# Antibody design review: a bacterial XRE family transcriptional regulator

The target is a bacterial transcriptional regulator of the XRE family.

Target sequence: MSDLARSPKQIGSIIRRVRKKRGLSQMELSERTGLRQGTISLIETGNPAARIETLLAVLAALDLDFRISTREPGPSHTDDLEDLFG

Starting Fv, with the heavy chain (HC) and light chain (LC) each numbered sequentially: VH: QVQLVQSGAEVKKPGASVKVSCKASGYTFTDSFMHWVRQAPGQGLEWMGTIDSENGGTNYAQKFQGRVSMTRDTSTSTVYMELSSLRYEDTAVYYCARRQKGDLDDPPVRLRRAIDYWGQGTLVTVSS VL: QSVLTQPASVSGSPGQSITISCTGTSSDGGRLNFVSWYQQHPGKAPKLMIYEVSKRASGVSSRFSGSKSGNTASLTISGLQAEDEADYYCFSYGSSGSWVFGGGTKLTVL

The predicted pose of the binder on its target:
């Protein structure tokens, strides 16, 4: 199941969620990647200064891939209307 | 230039504890993880655990959980590994081994994901 | 616990190429992207040869190369020389945040 990742904050949120799902602490991910634990925290909170290679190393340590696809319209906003029409 | 110098050989009785030191020099001590790895005579390498030199966080192999304690002293650039309730099968050479860290914006040219320097090893003999 | 399986021994003649395998379980494919290889001569500390699958450590001869396919990593030594006779270990993270060495492979140069 793919997640929408259009911003550093969205990417960071996905990384944190997957890390927690796999039962890894920030230190354990830090060890896997060789990055400082503070760097893992910055990436997870959406710091935009991460090098692409650094981000790819974190994704690889979580067994994640980037997939690049055509940008599609986001999920439509649905109003709950129980009005006069059917 | 990087050096990891360990304390000298020790002879201990079963049930005792041993504390091995590893003094680092030639690099910024807090820019590393320190792994501890042991090797029983004629046997392979066995990972025991890791300490983050910066914040003191530890990650121990399950086999040693409850018997191993790793600490560091940033003022002396020294890490320590203490193994308690020693058994005959704990007879081994104990190595400290550095793994360098990278940062958010560092160039990728360094050996950041591998153990690149090892201490000389400390023989711990457990005998009655 | 996670296991990295290596052959107990391999041998080759001077000038030949040999390959040492390091196999994880089928669920371990991703972790081998971080595999490193260590050479150990008798009585000495291990020495880093290869990291991140295929990157040579500083000062390591181009005769040493690494690769990975699926859940098997390989260390290849070409132009085998007498000084290559040593024990070789693979190393990577395991399950639950642990790290693990392979069982080690003794290389004999005949």
């Amino acid at each position: 199941m793919s997640d929408l990742a259009r911003s550093p904050k969205q990417i960071g949120s996905i990384i944190r969620r997957v890390r927690k799902k796999r039962g890894l602490s920030q230190m354990e991910l830090s060890e896997r990647t060789g990055l400082r634990q503070g760097t893992i925290s910055l990436i997870e909170t959406g710091n935009p200064a991460a090098r692409i290679e650094t981000l790819l190393a974190v994704l690889a340590a979580l067994d994640l891939d980037f997939r690049i696809s055509t940008r599609e319209p986001g999920p439509s906003h649905t109003d709950d209307l129980e009005d006069l029409f059917g | 230039q990087v050096q990891l110098v360990q304390s000298g050989a020790e002879v201990k009785k079963p049930g005792a504890s041993v504390k091995v030191s590893c003094k680092a020099s030639g690099y910024t001590f807090t820019d590393s993880f320190m792994h501890w790895v042991r090797q029983a005579p004629g046997q392979g390498l066995e990972w025991m655990g890791t300490i983050d030199s910066e914040n003191g966080g530890t990650n121990y192999a399950q086999k040693f959980q409850g018997r191993v304690s790793m600490t560091r002293d940033t003022s002396t650039s020294t890490v320590y590994m203490e193994l308690s309730s020693l058994r005959y099968e704990d007879t081994a050479v104990y190595y400290c081994a550095r793994r360098q860290k990278g940062d958010l914006d560092d160039p990728p040219v360094r050996l950041r994901r591998a153990i690149d320097y090892w201490g000389q090893g400390t023989l711990v003999t457990v005998s009655s | 616990q996670s296991v990295l399986t290596q052959p107990a021994s391999v041998s080759g003649s001077p000038g030949q190429s040999i390959t040492i395998s390091c196999t994880g379980t089928s669920s371990d494919g991703g972790r081998l992207n971080f595999v490193s290889w260590y050479q150990q001569h008798p009585g000495k500390a291990p020495k880093l040869m290869i990291y991140e699958v295929s990157k040579r450590a500083s000062g390591v001869s181009s005769r040493f190369s690494g690769s990975k396919s699926g859940n098997t990593a390989s260390l290849t030594i070409s132009g085998l020389q007498a000084e290559d006779e040593a024990d070789y270990y693979c190393f990577s993270y395991g399950s639950s945040g642990s790290w693990v060495f392979g069982g080690g492979t003794k290389l004999t140069v005949l």

All structures and binding effects here are computed estimates, and none has been checked by experiment.

## Heavy-chain contacts around target R36 and T39

The first mutant swaps D to N at HC position 31 and F to Y at HC position 33. HC D31 forms a salt bridge with target R36, while HC F33 rests against target S30, E31 and G34. Predicted affinity decreases relative to the starting design, which remains the reference. HC N31 holds target R36 by a hydrogen bond alone, and HC Y33 adds bonds to target S30 and the L35 backbone. Losing the charge pair may contribute.

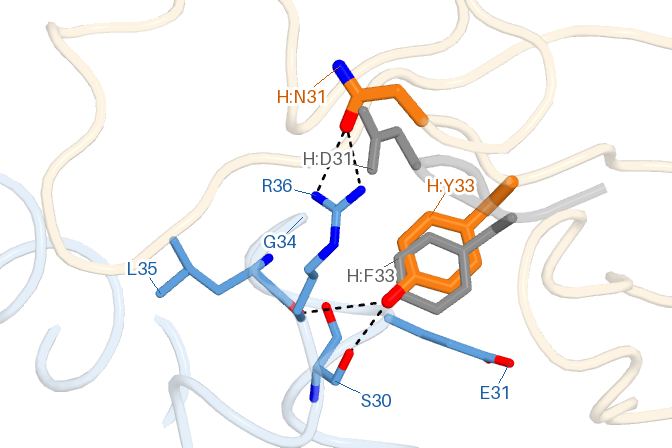
D to N at HC 31 and F to Y at HC 33 near target S30, E31 and R36, with old side chains gray, new ones orange and target residues blue. In every panel, a dashed line is a polar contact in that particular model; only those that persist from model to model count as bonds in the text.

The next mutant isolates F to Y at HC position 33, the ring beside target S30, E31 and G34. The swap is computed to be unfavorable. The same tyrosine hydrogen bonds form, but packing against target G34 disappears, as does the bond from HC R99 to the target R32 backbone. The new bonds may not repay the cost of stripping water from the hydroxyl.

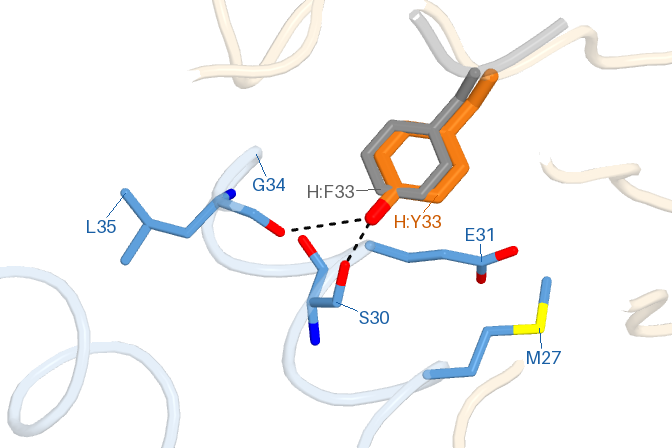
F to Y at HC 33, with target S30, E31, G34 and L35.

E to W at HC position 54 comes with D to Y at HC position 103. Both acids form salt bridges with target R36, and HC D103 also hydrogen-bonds to target T39. Predicted affinity decreases sharply. The model cannot place this antibody reliably, so its contacts cannot be read. Replacing the arginine's acidic partners with bulky rings is a plausible cause.

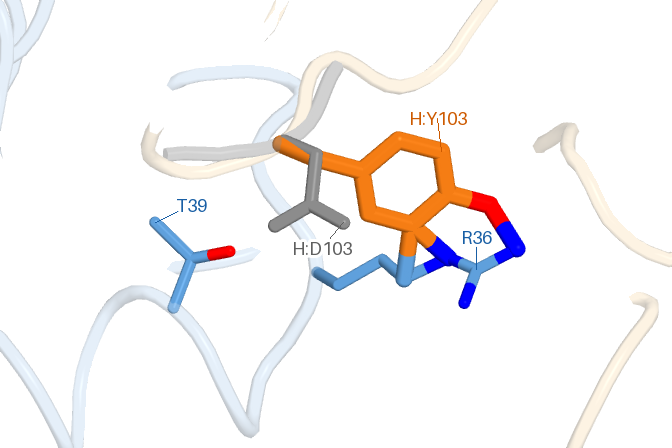
D to Y at HC 103, with target R36 and T39.

Another mutant combines D to N at HC position 52 with L to Y at HC position 104. HC D52 grazes target M27 and Q37, while HC L104 nestles among target T39, L42, I43, N47, A49 and A50. The modelled interface deteriorates. HC Y104 occupies the same patch and makes backbone hydrogen bonds, but HC N52 has no lasting contact, and nearby HC N55 loses its bond to target Q37. Either swap could be responsible.

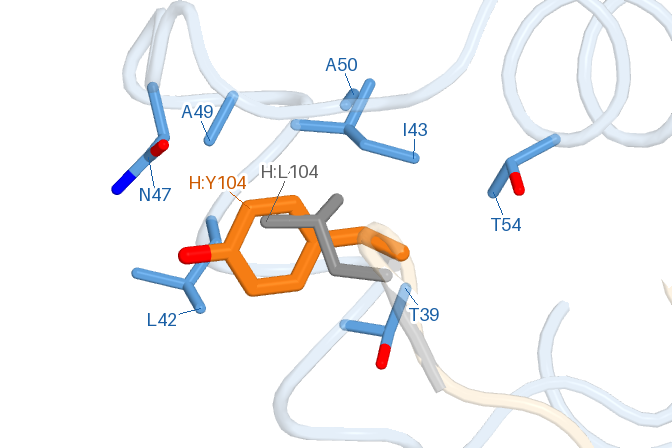
L to Y at HC 104, among target T39, L42, I43, N47, A49 and A50.

## LC CDR3 beside target E28 and R32

At LC position 93, where the ring lies against target R32, the swap is Y to T. This mutant is inferior by the score. LC T93 still reaches target R32, but LC F34 and HC R99 lose their contacts with that residue. The large ring may help organize its neighbors around the arginine.

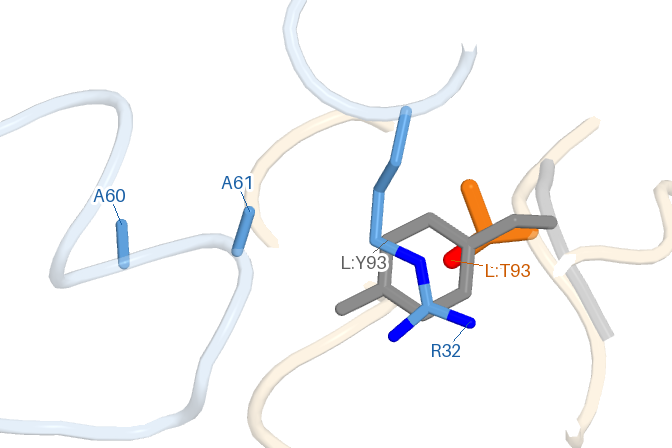
Y to T at LC 93, with target R32, A60 and A61.

S to G at LC position 96 removes a side chain that only brushes target E28. Predicted affinity increases, and this mutant becomes the reference. The LC G96 backbone now hydrogen-bonds to target R32, and HC R99 gains a salt bridge with target E31, although HC N55 and N59 lose hydrogen bonds. Glycine's flexibility probably lets the loop turn its backbone toward the arginine.

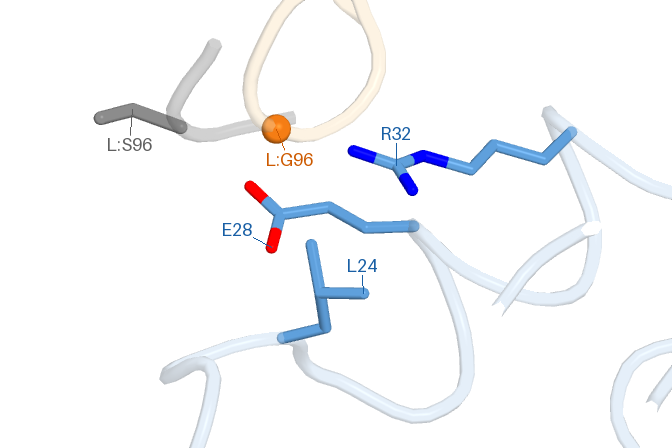
S to G at LC 96, with target L24, E28 and R32.

Close by, G to Y at LC position 94 alters a residue whose backbone hydrogen-bonds to target R32. The modelled interface deteriorates markedly. LC Y94 loses that bond and hardly meets the arginine, and the salt bridge between HC R99 and target E31 disappears. The loop likely needs a shape or close approach that tyrosine prevents.

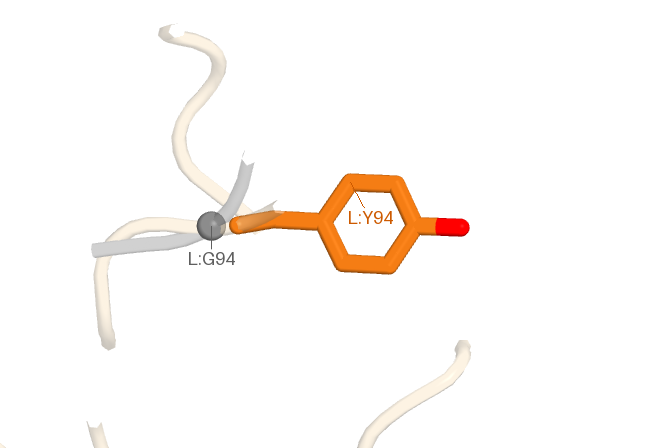
G to Y at LC 94.

## Heavy-chain loops over target E31, R36 and E53

The next mutant swaps K to M at HC position 101 and G to A at HC position 102. HC K101 lies against target R36, bringing like charges together, while HC G102 pairs with the backbone of target G34 and R36. The combination is computed to be favorable, and both swaps join LC G96 in the reference. HC M101 keeps the packing, HC A102 keeps the backbone bonds, and HC N55 and N59 recover their hydrogen bonds, though HC R99 and L104 give up some contacts. Methionine probably relieves repulsion and alanine may steady the loop, but this mutant cannot separate their contributions.

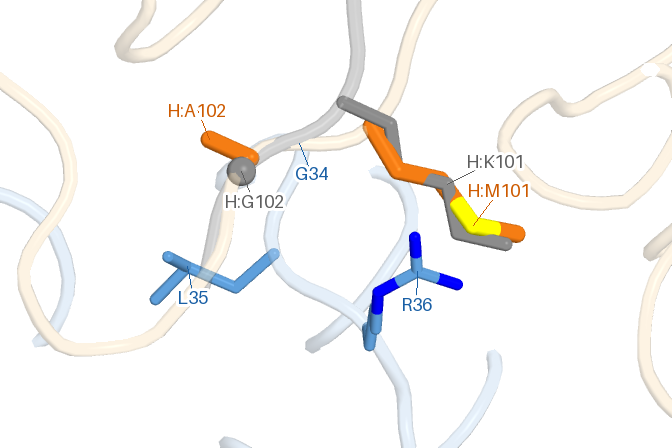
K to M at HC 101 and G to A at HC 102, with target G34, L35 and R36.

T to R at HC position 50 is paired with P to N at HC position 108. HC T50 touches target M27 and E31 and hydrogen-bonds to the latter; HC P108 sits against target E53. Predicted affinity decreases. HC R50 forms a salt bridge with target E31, but HC N108 makes no stable contact, and HC F33 loses its packing on target S30, E31 and G34. The long arginine may displace that ring, or the loop may miss its rigid proline.

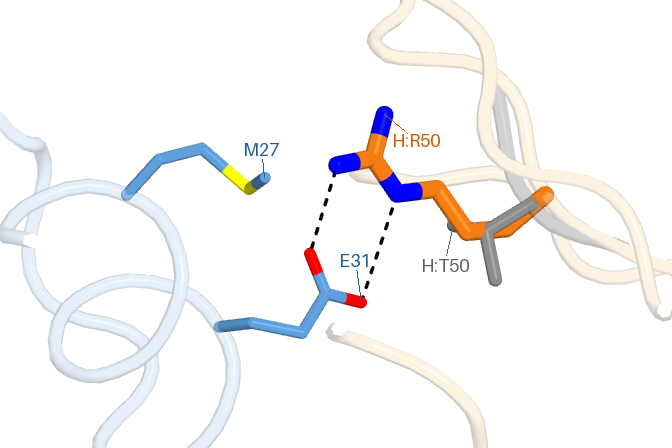
T to R at HC 50 near target M27 and E31, with the old binder superimposed on the new pose.

## The CDR3 loops and LC CDR1, from target E28 to A61

Y to I at LC position 93 puts a branched hydrophobic side chain in place of the ring against target R32. The mutant is far inferior by the score. LC I93 still touches the arginine, but LC G94 and G96 lose their backbone bonds to it, and LC F34 leaves target A60. Hydrophobicity alone appears insufficient here.

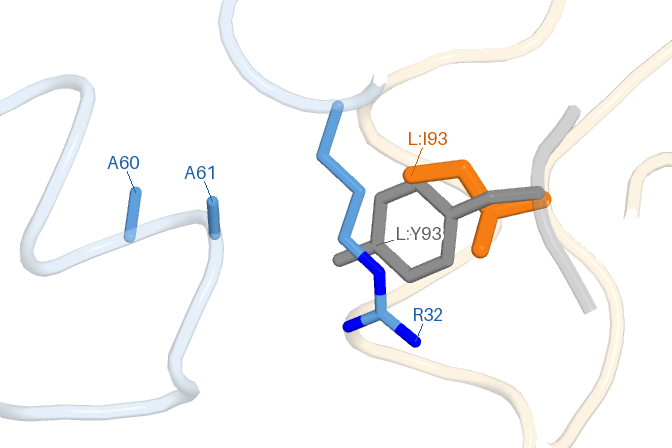
Y to I at LC 93, with target R32, A60 and A61.

Y to T at LC position 93 recurs on the current reference, again replacing the ring beside target R32. It is computed to be unfavorable. LC T93 now scarcely reaches the arginine, and other contacts are unchanged. Threonine and isoleucine both lack a broad aromatic face, which may be what suits the arginine's flat, charged end.

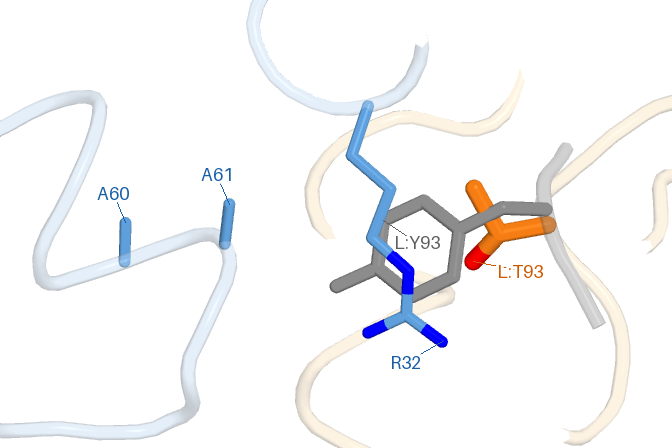
Y to T at LC 93, beside target R32, A60 and A61.

A to R at HC position 102 accompanies D to S at HC position 106. Both original residues bond through their backbones, HC A102 to target G34 and R36, and HC D106 to target R51. The modelled interface deteriorates. HC R102 retains its bonds and adds packing against target G34 and L35, whereas HC S106 loses the bond to target R51. That loss may outweigh the added packing, though neither swap is tested alone.

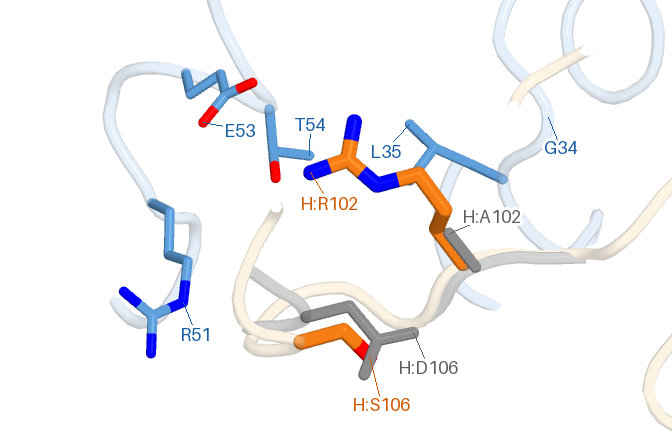
A to R at HC 102 and D to S at HC 106, with target G34, L35 and R51.

The following mutant carries D to E at HC position 106 and G to S at LC position 97. HC D106 bonds to target R51, and LC G97 skims target L24, E28 and E31. Predicted affinity decreases. HC E106 only grazes target R51 and T54; LC S97 settles against target E28, while LC G94 loses its bond to target R32. Since charge is preserved, altered geometry in either loop is a likelier explanation.

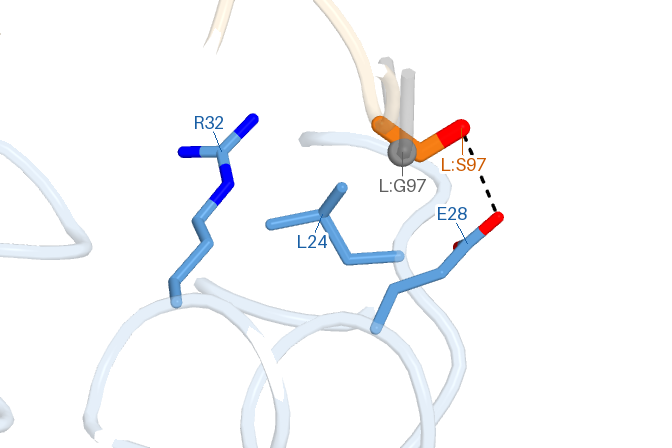
G to S at LC 97, with target L24, E28 and R32.

R to N at HC position 99 is combined with F to H at LC position 34. HC R99 hydrogen-bonds to the target E31 backbone, and LC F34 covers target A60 and A61. The pair is computed to be strongly unfavorable. Both new side chains make only marginal contact, and HC T50 loses its bond to target E31. Asparagine may be too short, and histidine too polar for the alanine patch.

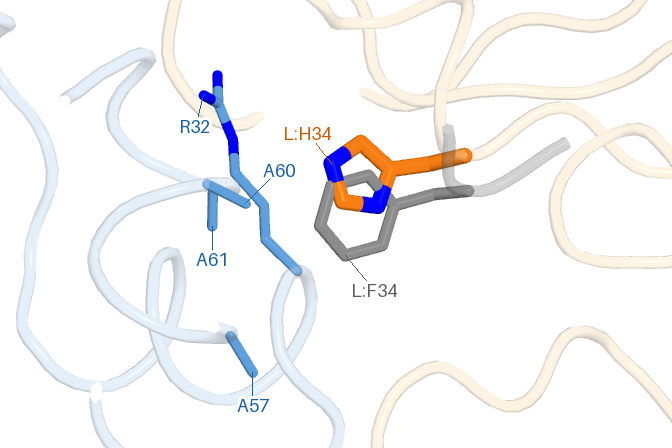
F to H at LC 34, with target R32, A57, A60 and A61.

A to G at HC position 102, which pairs with the backbone of target G34 and R36, comes with Y to T at LC position 93, the ring against target R32. Predicted affinity decreases steeply. HC G102 and LC T93 keep those contacts, but LC G96 loses its bond to target R32. The drop exceeds that for the threonine swap alone, suggesting that HC A102 helps, at least in this background, perhaps by restraining its loop.

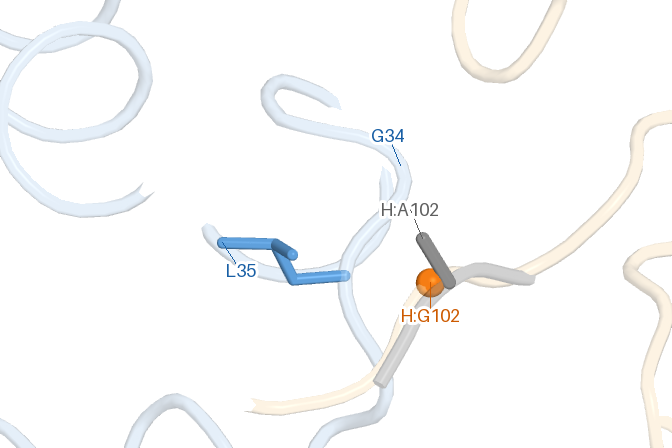
A to G at HC 102, with target G34 and L35.

## HC CDR2 at target E31

N to Y at HC position 59 replaces an amide that both touches and hydrogen-bonds to target E31. The modelled interface deteriorates substantially. HC Y59 lies against target E28 instead, and LC G94 loses its bond to target R32. New contacts appear elsewhere but seemingly cannot replace a compact hydrogen-bond donor beside the glutamate.

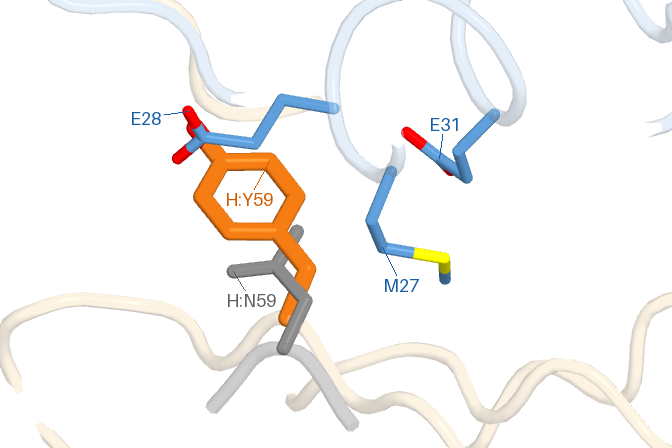
N to Y at HC 59, with target M27, E28 and E31.

## The whole interface

The best design carries S to G at LC position 96, K to M at HC position 101 and G to A at HC position 102. It is far superior to the start by the score, and its interface is predicted with confidence.

Final sequence: VH: QVQLVQSGAEVKKPGASVKVSCKASGYTFTDSFMHWVRQAPGQGLEWMGTIDSENGGTNYAQKFQGRVSMTRDTSTSTVYMELSSLRYEDTAVYYCARRQMADLDDPPVRLRRAIDYWGQGTLVTVSS VL: QSVLTQPASVSGSPGQSITISCTGTSSDGGRLNFVSWYQQHPGKAPKLMIYEVSKRASGVSSRFSGSKSGNTASLTISGLQAEDEADYYCFSYGSGGSWVFGGGTKLTVL

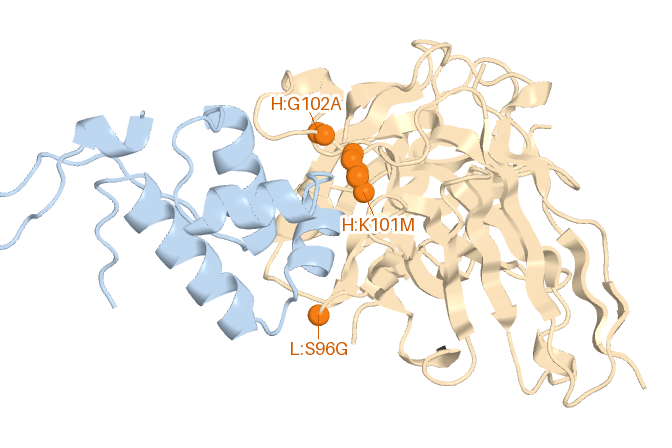
The final complex, with the target pale blue, the binder pale orange and side chains that differ from the start as orange spheres.

Around target R36, the predictions favor acids at HC 31, 54 and 103, with neutral methionine at HC 101 and alanine at HC 102, though this evidence comes from paired swaps. At target R32, they favor tyrosine at LC 93 and glycines at LC 94 and 96 that offer backbone hydrogen bonds. Target E31 is held by hydrogen bonds from HC T50, N59 and R99 and LC W99. HC F33, HC L104 and LC F34 supply nonpolar packing, while the HC D106 backbone engages target R51.

The models argue against removing the acids around target R36, replacing the LC 93 ring with a branched side chain, or putting tyrosine at HC 33, HC 59 or LC 94. Added hydrogen bonds or salt bridges do not ensure higher predicted affinity when existing packing and backbone bonds are lost along the way.